Researcher: The minibinder covers a mostly helical patch on a Bacillus YppE family protein, where aromatic and aliphatic side chains lie among charged ones.

Target: MKYKELARSTELLQQYNQELGSIYDRVKQKGEPEDFFTIVKPFADKVKDEIELWEPLVLKWINQEKPKYFYKQQVENLKENITTVSVQAFFPKTGAKRFKELVRSNQYNLDSILKRINM

Starting binder: MSEKQEVAIRIAKKLRKNGMSLRDVLFLFMYVASGIVDPYGEELLEEAKEILTEEEIKELFEYADALMQ

Backbone model:
């Protein structure tokens, strides 16, 4: 696979996004946020760290392969959307409709990248 | 979008324009809305006080949870 590191990083972000969806369901049901210092911040930090590794890899892929309908602006949007859910999932007052829309959008875009690099 | 959400977004955008990352703005809002004790949240609040007016700080405390809607 030509883009092994991009694939690994994208798969990891996909796993984080799915975990955040599950975390939100539990946090919403119990009505209390998770402990900020021991749970929220460490999780958000590892998402941030992975996005920082991922971004130059995906931009390099875009520059080299010129995939249709996936541009630098979509990378910026995806980065912001993953960051947003990585914080909002832990807050029970987060609105479910918009949160779940973001999780689904993130899933779609990450999956699209994985499918394209496996071609 | 509610009037409370519009206020919260305006504050968040002002913080973003003045050097706070999206992640840090979201942490600050969560910190304020949840009432937790956290040294990083305290640092972000002090940074926000250098950017925001006294009225905007009051709005942050009143409407922080609206950004999560």
């Amino acid at each position: 696979m030509k883009y092994k590191e991009l694939a690994r990083s994208t798969e990891l972000l996909q796993q984080y996004n799915q975990e955040l969806g599950s975390i939100y369901d539990r946090v919403k049901q119990k009505g209390e946020p998770e402990d900020f210092f021991t749970i929220v911040k460490p999780f958000a930090d590892k998402v941030k760290d992975e996005i920082e590794l991922w971004e130059p890899l995906v931009l390099k892929w875009i520059n080299q392969e010129k995939p249709k309908y996936f541009y630098k602006q979509q990378v910026e949007n995806l980065k912001e959307n993953i960051t947003t859910v990585s914080v909002q999932a832990f807050f029970p007052k987060t609105g479910a409709k918009r949160f779940k829309e973001l999780v689904r959008s993130n899933q779609y875009n990450l999956d699209s990248i994985l499918k394209r690099i496996n071609m | 979008m509610s009037e409370k959400q519009e206020v919260a977004i305006r504050i968040a955008k002002k913080l973003r324009k003045n050097g706070m990352s999206l992640r840090d703005v979201l942490f600050l809002f969560m910190y304020v809305a949840s009432g937790i004790v956290d040294p990083y949240g305290e640092e972000l609040l002090e940074e926000a006080k250098e950017i925001l007016t006294e009225e905007e700080i009051k709005e942050l405390f009143e409407y922080a949870d609206a950004l999560m809607q």

How should I read the comparisons?

Modeller: All structures and binding outcomes here are computed predictions, with no measurement behind them. Each candidate carries replacements in the binder and is compared with the reference, the best design so far.

Researcher: Take Leu22Thr + Arg23Ser. In the binder's second helix, Leu22 packs against target Glu80 and Thr83, while Arg23 forms a salt bridge with Asp45, touches Lys48 and lies near the like-charged Lys41.

Modeller: Predicted binding is weaker, and no reliable pose emerges. Two shorter side chains may leave too little contact, though either could be responsible.

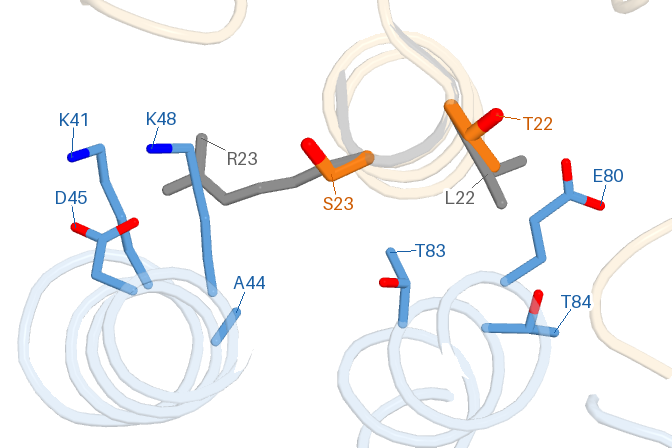
Leu22Thr + Arg23Ser overlaid on the reference pose near target Asp45, Glu80 and Thr83, with old side chains gray, new ones orange and target residues blue. These views use one predicted model apiece and draw its polar contacts as dashes; some don't hold up in repeat predictions, and the text doesn't count them.

Researcher: What about Phe27Trp + Met68Val? Phe27, in the second helix, contacts target Phe36, Lys41, Ala44 and Val87; Met68, in the fourth, rests on Gln88.

Modeller: Computed binding is about the same. Trp27 trades target Lys41 for Val40 and Phe91, while Val68 only grazes the target. The hydrophobic patch seems to accommodate a larger ring.

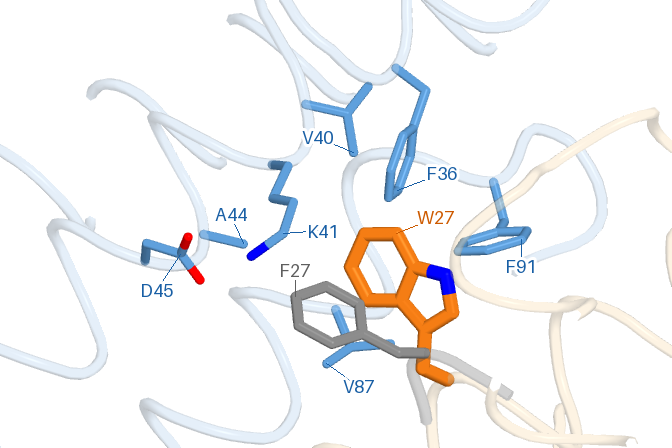
Phe27Trp among target Phe36, Val40, Ala44, Val87 and Phe91.

Researcher: And Asp65His + Leu67Gly, in the fourth helix? Asp65 forms a salt bridge with target Lys93, and Leu67 brushes Gln88.

Modeller: Predicted affinity decreases, and the binder's placement becomes uncertain. Losing the charge pair could matter, as could glycine's tendency to loosen helices.

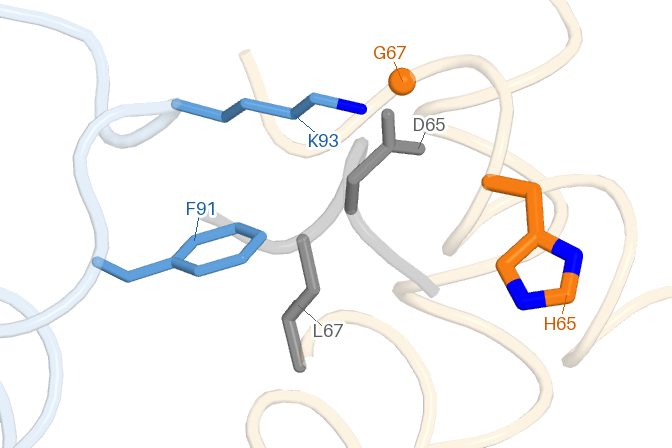
Asp65His + Leu67Gly overlaid on the reference pose near target Phe91 and Lys93.

Researcher: Consider Arg23Gln + Leu67Tyr. Arg23 sits by target Lys41, Asp45 and Lys48, and Leu67 hardly reaches Gln88.

Modeller: The modelled interface improves, making this the reference. Gln23 packs against target Ala44 and hydrogen-bonds to its backbone, Tyr67 has no stable contact, and binder Pro39 gains target Phe37. A neutral amide plausibly avoids repulsion from the lysines while reaching farther than serine, though its contribution isn't isolated.

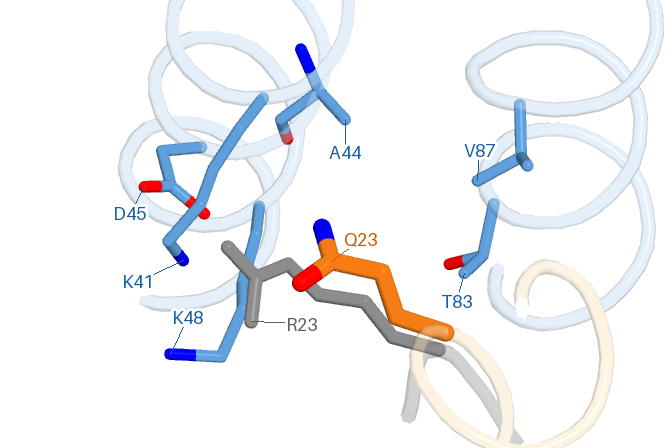
Arg23Gln beside target Lys41, Ala44, Asp45 and Lys48.

Researcher: How does Leu22Gln + Ile36Val fare? Leu22 lies against target Glu80 and Thr83; the loop residue Ile36 skims Pro33 and Phe91.

Modeller: Predicted affinity is essentially unchanged. Gln22 keeps both contacts and adds hydrogen bonds to target Thr84 and the Glu80 backbone. However, binder Leu26 loses Thr84 and Val36 makes no lasting contact, so gains and losses may cancel.

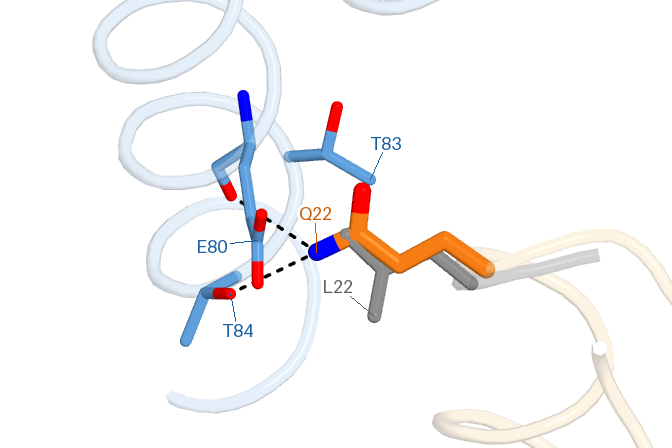
Leu22Gln beside target Glu80, Thr83 and Thr84.

Researcher: What happens with Met30His + Tyr40Leu? Met30, in the second helix, touches target Phe91, and Tyr40, in the third, meets Phe36 and Phe37.

Modeller: Computed binding goes down sharply, with no dependable pose. Leucine may cover the two target rings less well than tyrosine, or histidine may fit poorly beside Phe91.

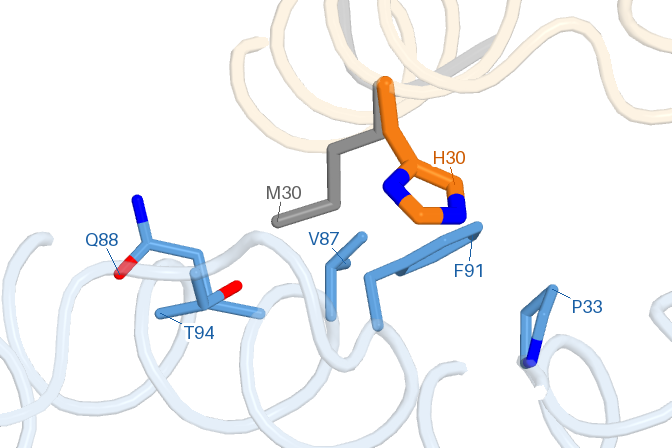
Met30His overlaid on the reference pose near target Val87, Gln88 and Phe91.

Researcher: Now Leu22Phe + Leu26Arg. Leu22 contacts target Glu80 and Thr83, and Leu26, one turn along, contacts Thr84 and Val87.

Modeller: Predicted binding is much weaker, and the complex cannot be placed with confidence. Arginine probably brings a charge onto a surface suited to leucine, and the phenylalanine could add crowding.

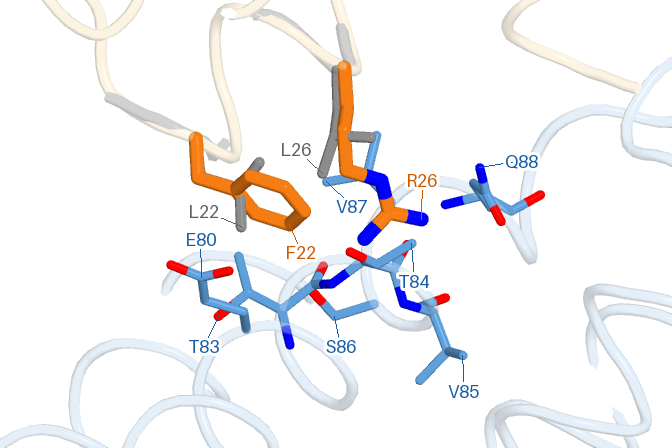
Leu22Phe + Leu26Arg overlaid on the reference pose near target Glu80, Thr83, Thr84 and Val87.

Researcher: What of Tyr31Leu + Glu43Lys, in the second and third helices? Neither existing residue touches the target consistently.

Modeller: Predicted affinity increases greatly, and this becomes the reference. Leu31 packs against target Phe36, while Lys43 still has no steady partner. Binder Phe27 gains target Lys41 and Ala44, and Ile36 gains Pro33, though Pro39 and Tyr40 lose Phe37. Leucine may nestle against Phe36 more easily than a ring, but the charge reversal could also contribute.

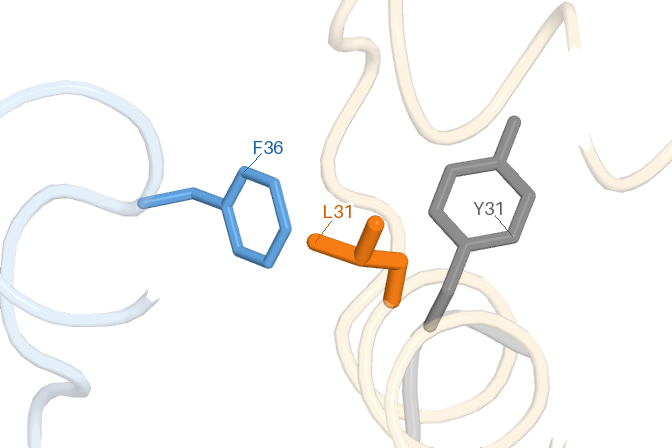
Tyr31Leu beside target Phe36.

Researcher: Take Leu26Ile + Ala33Arg, both in the second helix. Leu26 covers target Thr83, Thr84 and Val87, while Ala33 just reaches Lys93.

Modeller: The modelled interface deteriorates markedly. Ile26 keeps the same partners, and Arg33 makes backbone hydrogen bonds with target Lys93. Elsewhere some packing is gained, but binder Arg16 loses its salt bridge to target Glu80, Asp38 loses Phe36, and Gln69 loses its bond to the Lys93 backbone. Different branching or the added positive charge may shift the binder.

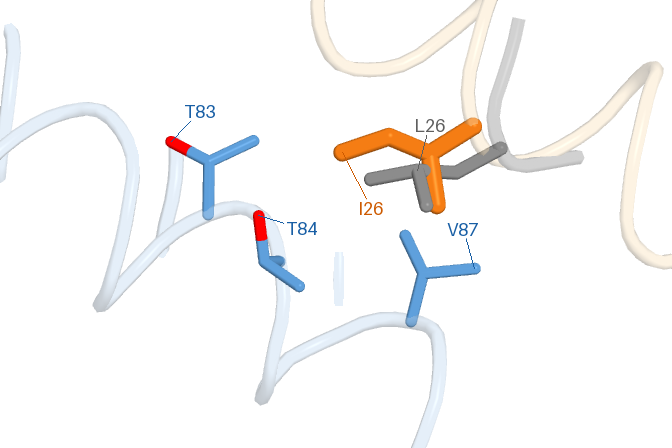
Leu26Ile against target Thr83, Thr84 and Val87.

Researcher: And Leu22Ala + Tyr40His? Leu22 sits on target Glu80 and Thr83, and Tyr40 now on Phe36 and Lys41.

Modeller: The pair is predicted to weaken binding severely, leaving no trustworthy pose. Both side chains shrink, which probably costs packing at two separate places.

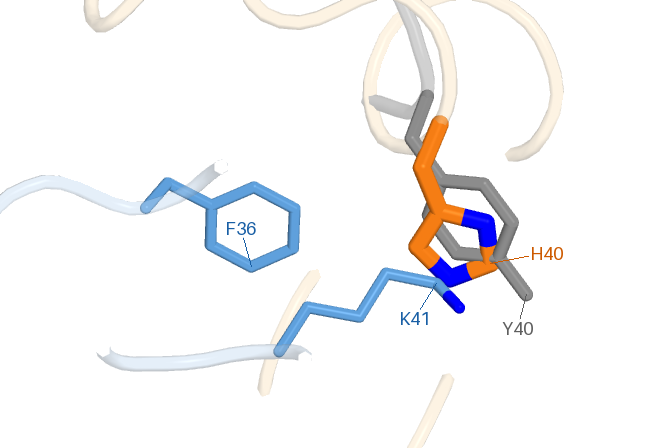
Tyr40His overlaid on the reference pose near target Phe36 and Lys41.

Researcher: How about Leu31Phe + Tyr40Glu? Both existing residues touch target Phe36, and Tyr40 also touches Lys41.

Modeller: Computed binding goes down steeply. Both new residues still meet target Phe36, but Glu40 loses Lys41 despite their opposite charges. A carboxylate is probably a poor substitute for a ring here, and Phe31 may be too bulky.

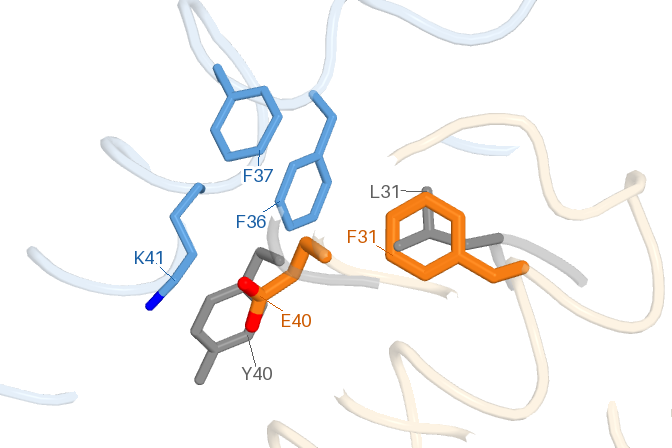
Leu31Phe + Tyr40Glu near target Phe36, Phe37 and Lys41.

Researcher: Consider Met30Gly + Asp38Asn. Met30 leans on target Phe91, and Asp38, in the loop before the third helix, on Phe36.

Modeller: Predicted binding is stronger, so both replacements enter the reference. Gly30 scarcely touches target Phe91, while Asn38 moves onto Phe37. Binder Pro39 and Tyr40 regain Phe37, and Leu26 adds Gln88. Less bulk may let the binder settle closer, or a neutral amide may suit the aromatic surface better than aspartate.

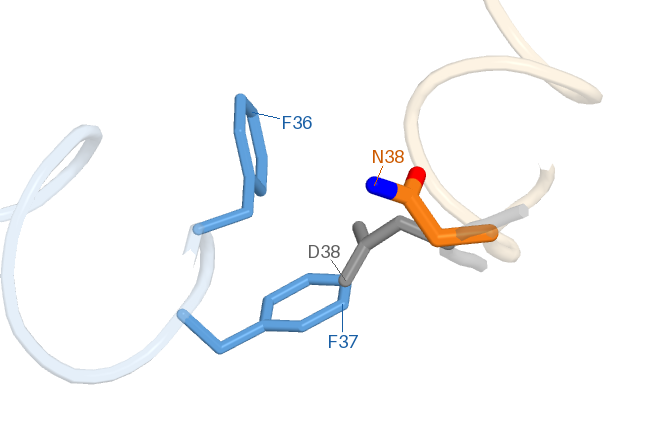
Asp38Asn beside target Phe36 and Phe37.

Researcher: What does Lys4Arg + Pro39Gly do? Lys4, in the first helix, has no regular target contact; Pro39, in the third, packs against target Phe37.

Modeller: Computed binding holds about level. Arg4 finds no steady partner and Gly39 only brushes target Phe37. Binder Phe27 gains Val40 and Phe91, perhaps offsetting that loss and the loss of Arg16's salt bridge.

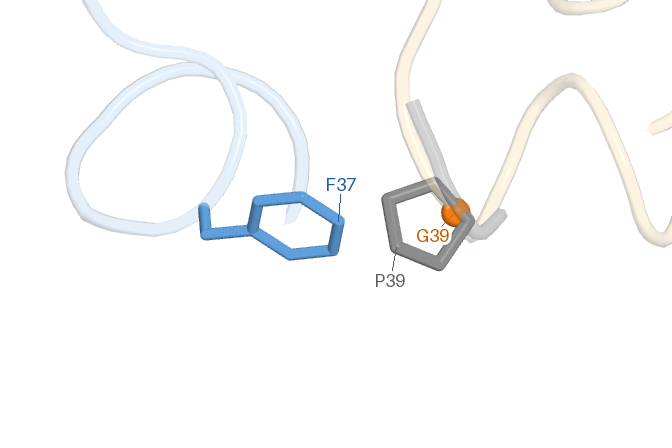
Pro39Gly beside target Phe37.

Researcher: Now Leu26Phe + Tyr40Asn. Leu26 spans target Thr83, Thr84, Val87 and Gln88; Tyr40 spans Phe36, Phe37 and Lys41.

Modeller: Predicted affinity decreases substantially. Phe26 loses target Thr83, Asn40 loses Lys41, and binder Arg16 parts from Glu80. The ring may be the wrong shape for leucine's seat, and asparagine too short to replace tyrosine.

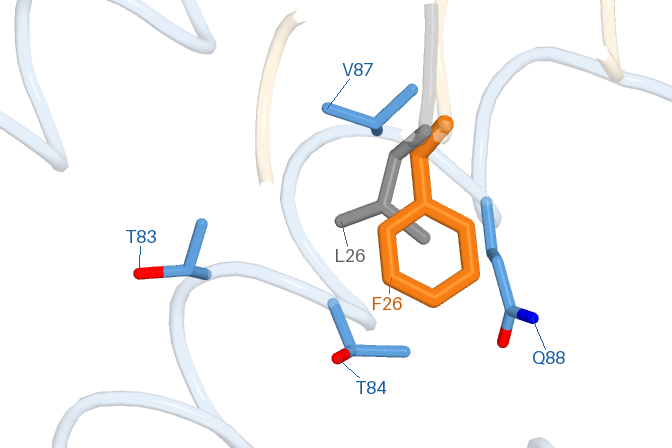
Leu26Phe against target Thr83, Thr84, Val87 and Gln88.

Researcher: And Leu22Ile + Asp65Pro? Leu22 meets target Glu80 and Thr83, while Asp65 now only grazes Lys93.

Modeller: The modelled interface is no better or worse. Ile22 retains both partners and Pro65 has none that persist. The aspartate seems dispensable in this reference.

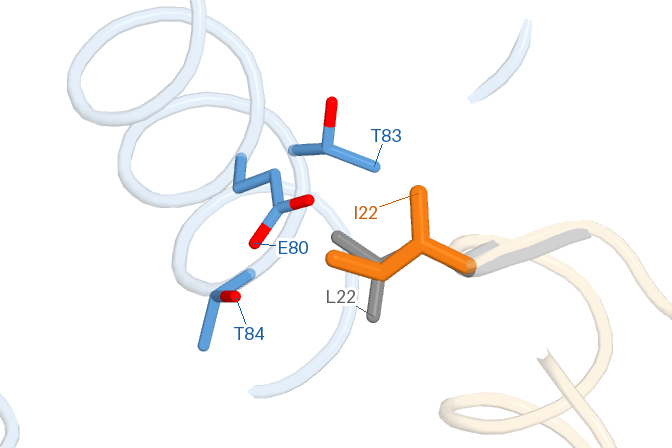
Leu22Ile beside target Glu80, Thr83 and Thr84.

Researcher: What about Leu22Met + Ser34His? Leu22 touches target Glu80 and Thr83; Ser34, in the second helix, lightly touches Pro33, Phe91 and Lys93.

Modeller: Predicted binding stays much the same. Met22 keeps only target Glu80. His34 packs against Pro33, Phe91, Pro92 and Lys93, and both it and binder Ala33 hydrogen-bond with Lys93. The contacts don't explain why this brings no gain.

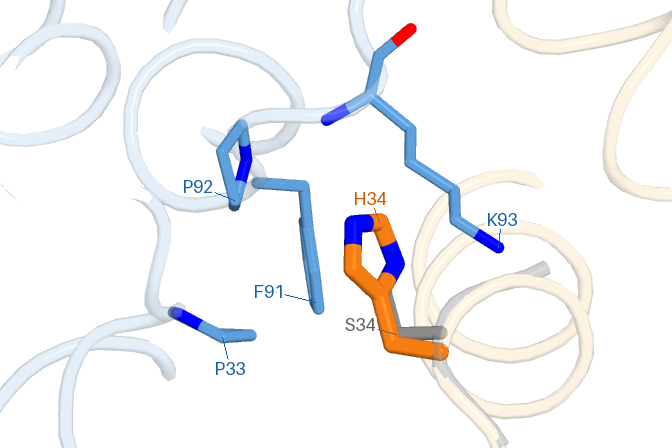
Ser34His among target Pro33, Phe91, Pro92 and Lys93.

Researcher: Which design is best overall?

Modeller: The one carrying Arg23Gln + Met30Gly + Tyr31Leu + Asp38Asn + Glu43Lys + Leu67Tyr. Its predicted binding is far stronger than the starting binder's, and its modelled interface is confident.

Final binder: MSEKQEVAIRIAKKLRKNGMSLQDVLFLFGLVASGIVNPYGEKLLEEAKEILTEEEIKELFEYADAYMQ

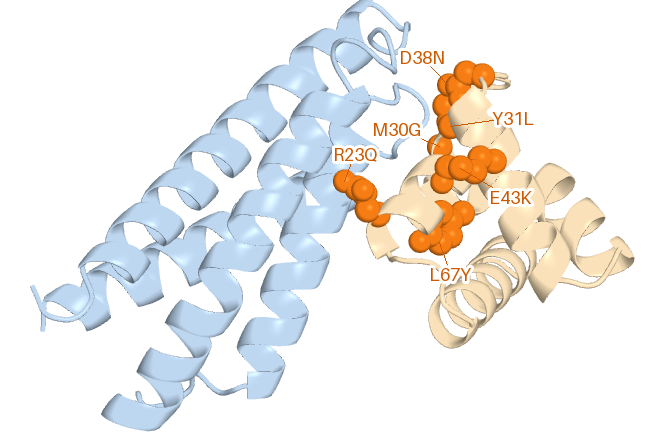
The whole final complex, with the target pale blue, the binder pale orange and side chains that differ from the start as orange spheres.

Researcher: So what does this target want from a binder?

Modeller: The predictions favor a hydrophobic center: binder Leu26 on target Thr83, Thr84, Val87 and Gln88; phenylalanine or tryptophan at 27 between Phe36 and Val87; Leu31 against Phe36 and Phe91; and Tyr40 across Phe36, Phe37 and Lys41.

Around it, they favor neutral amides at binder positions 23 and 38, little bulk at 30, and a medium-sized side chain at 22, whether leucine, isoleucine, methionine or glutamine. At the edges, binder Arg16 pairs with target Glu80, while Met68 and Gln69 hydrogen-bond to the backbone of Gly95 and Lys93, respectively.

They argue against replacing binder Leu26 or Tyr40, since every candidate that does so has much weaker predicted binding, and against counting on extra hydrogen bonds alone. Because the replacements come in pairs, each single-position preference remains an inference.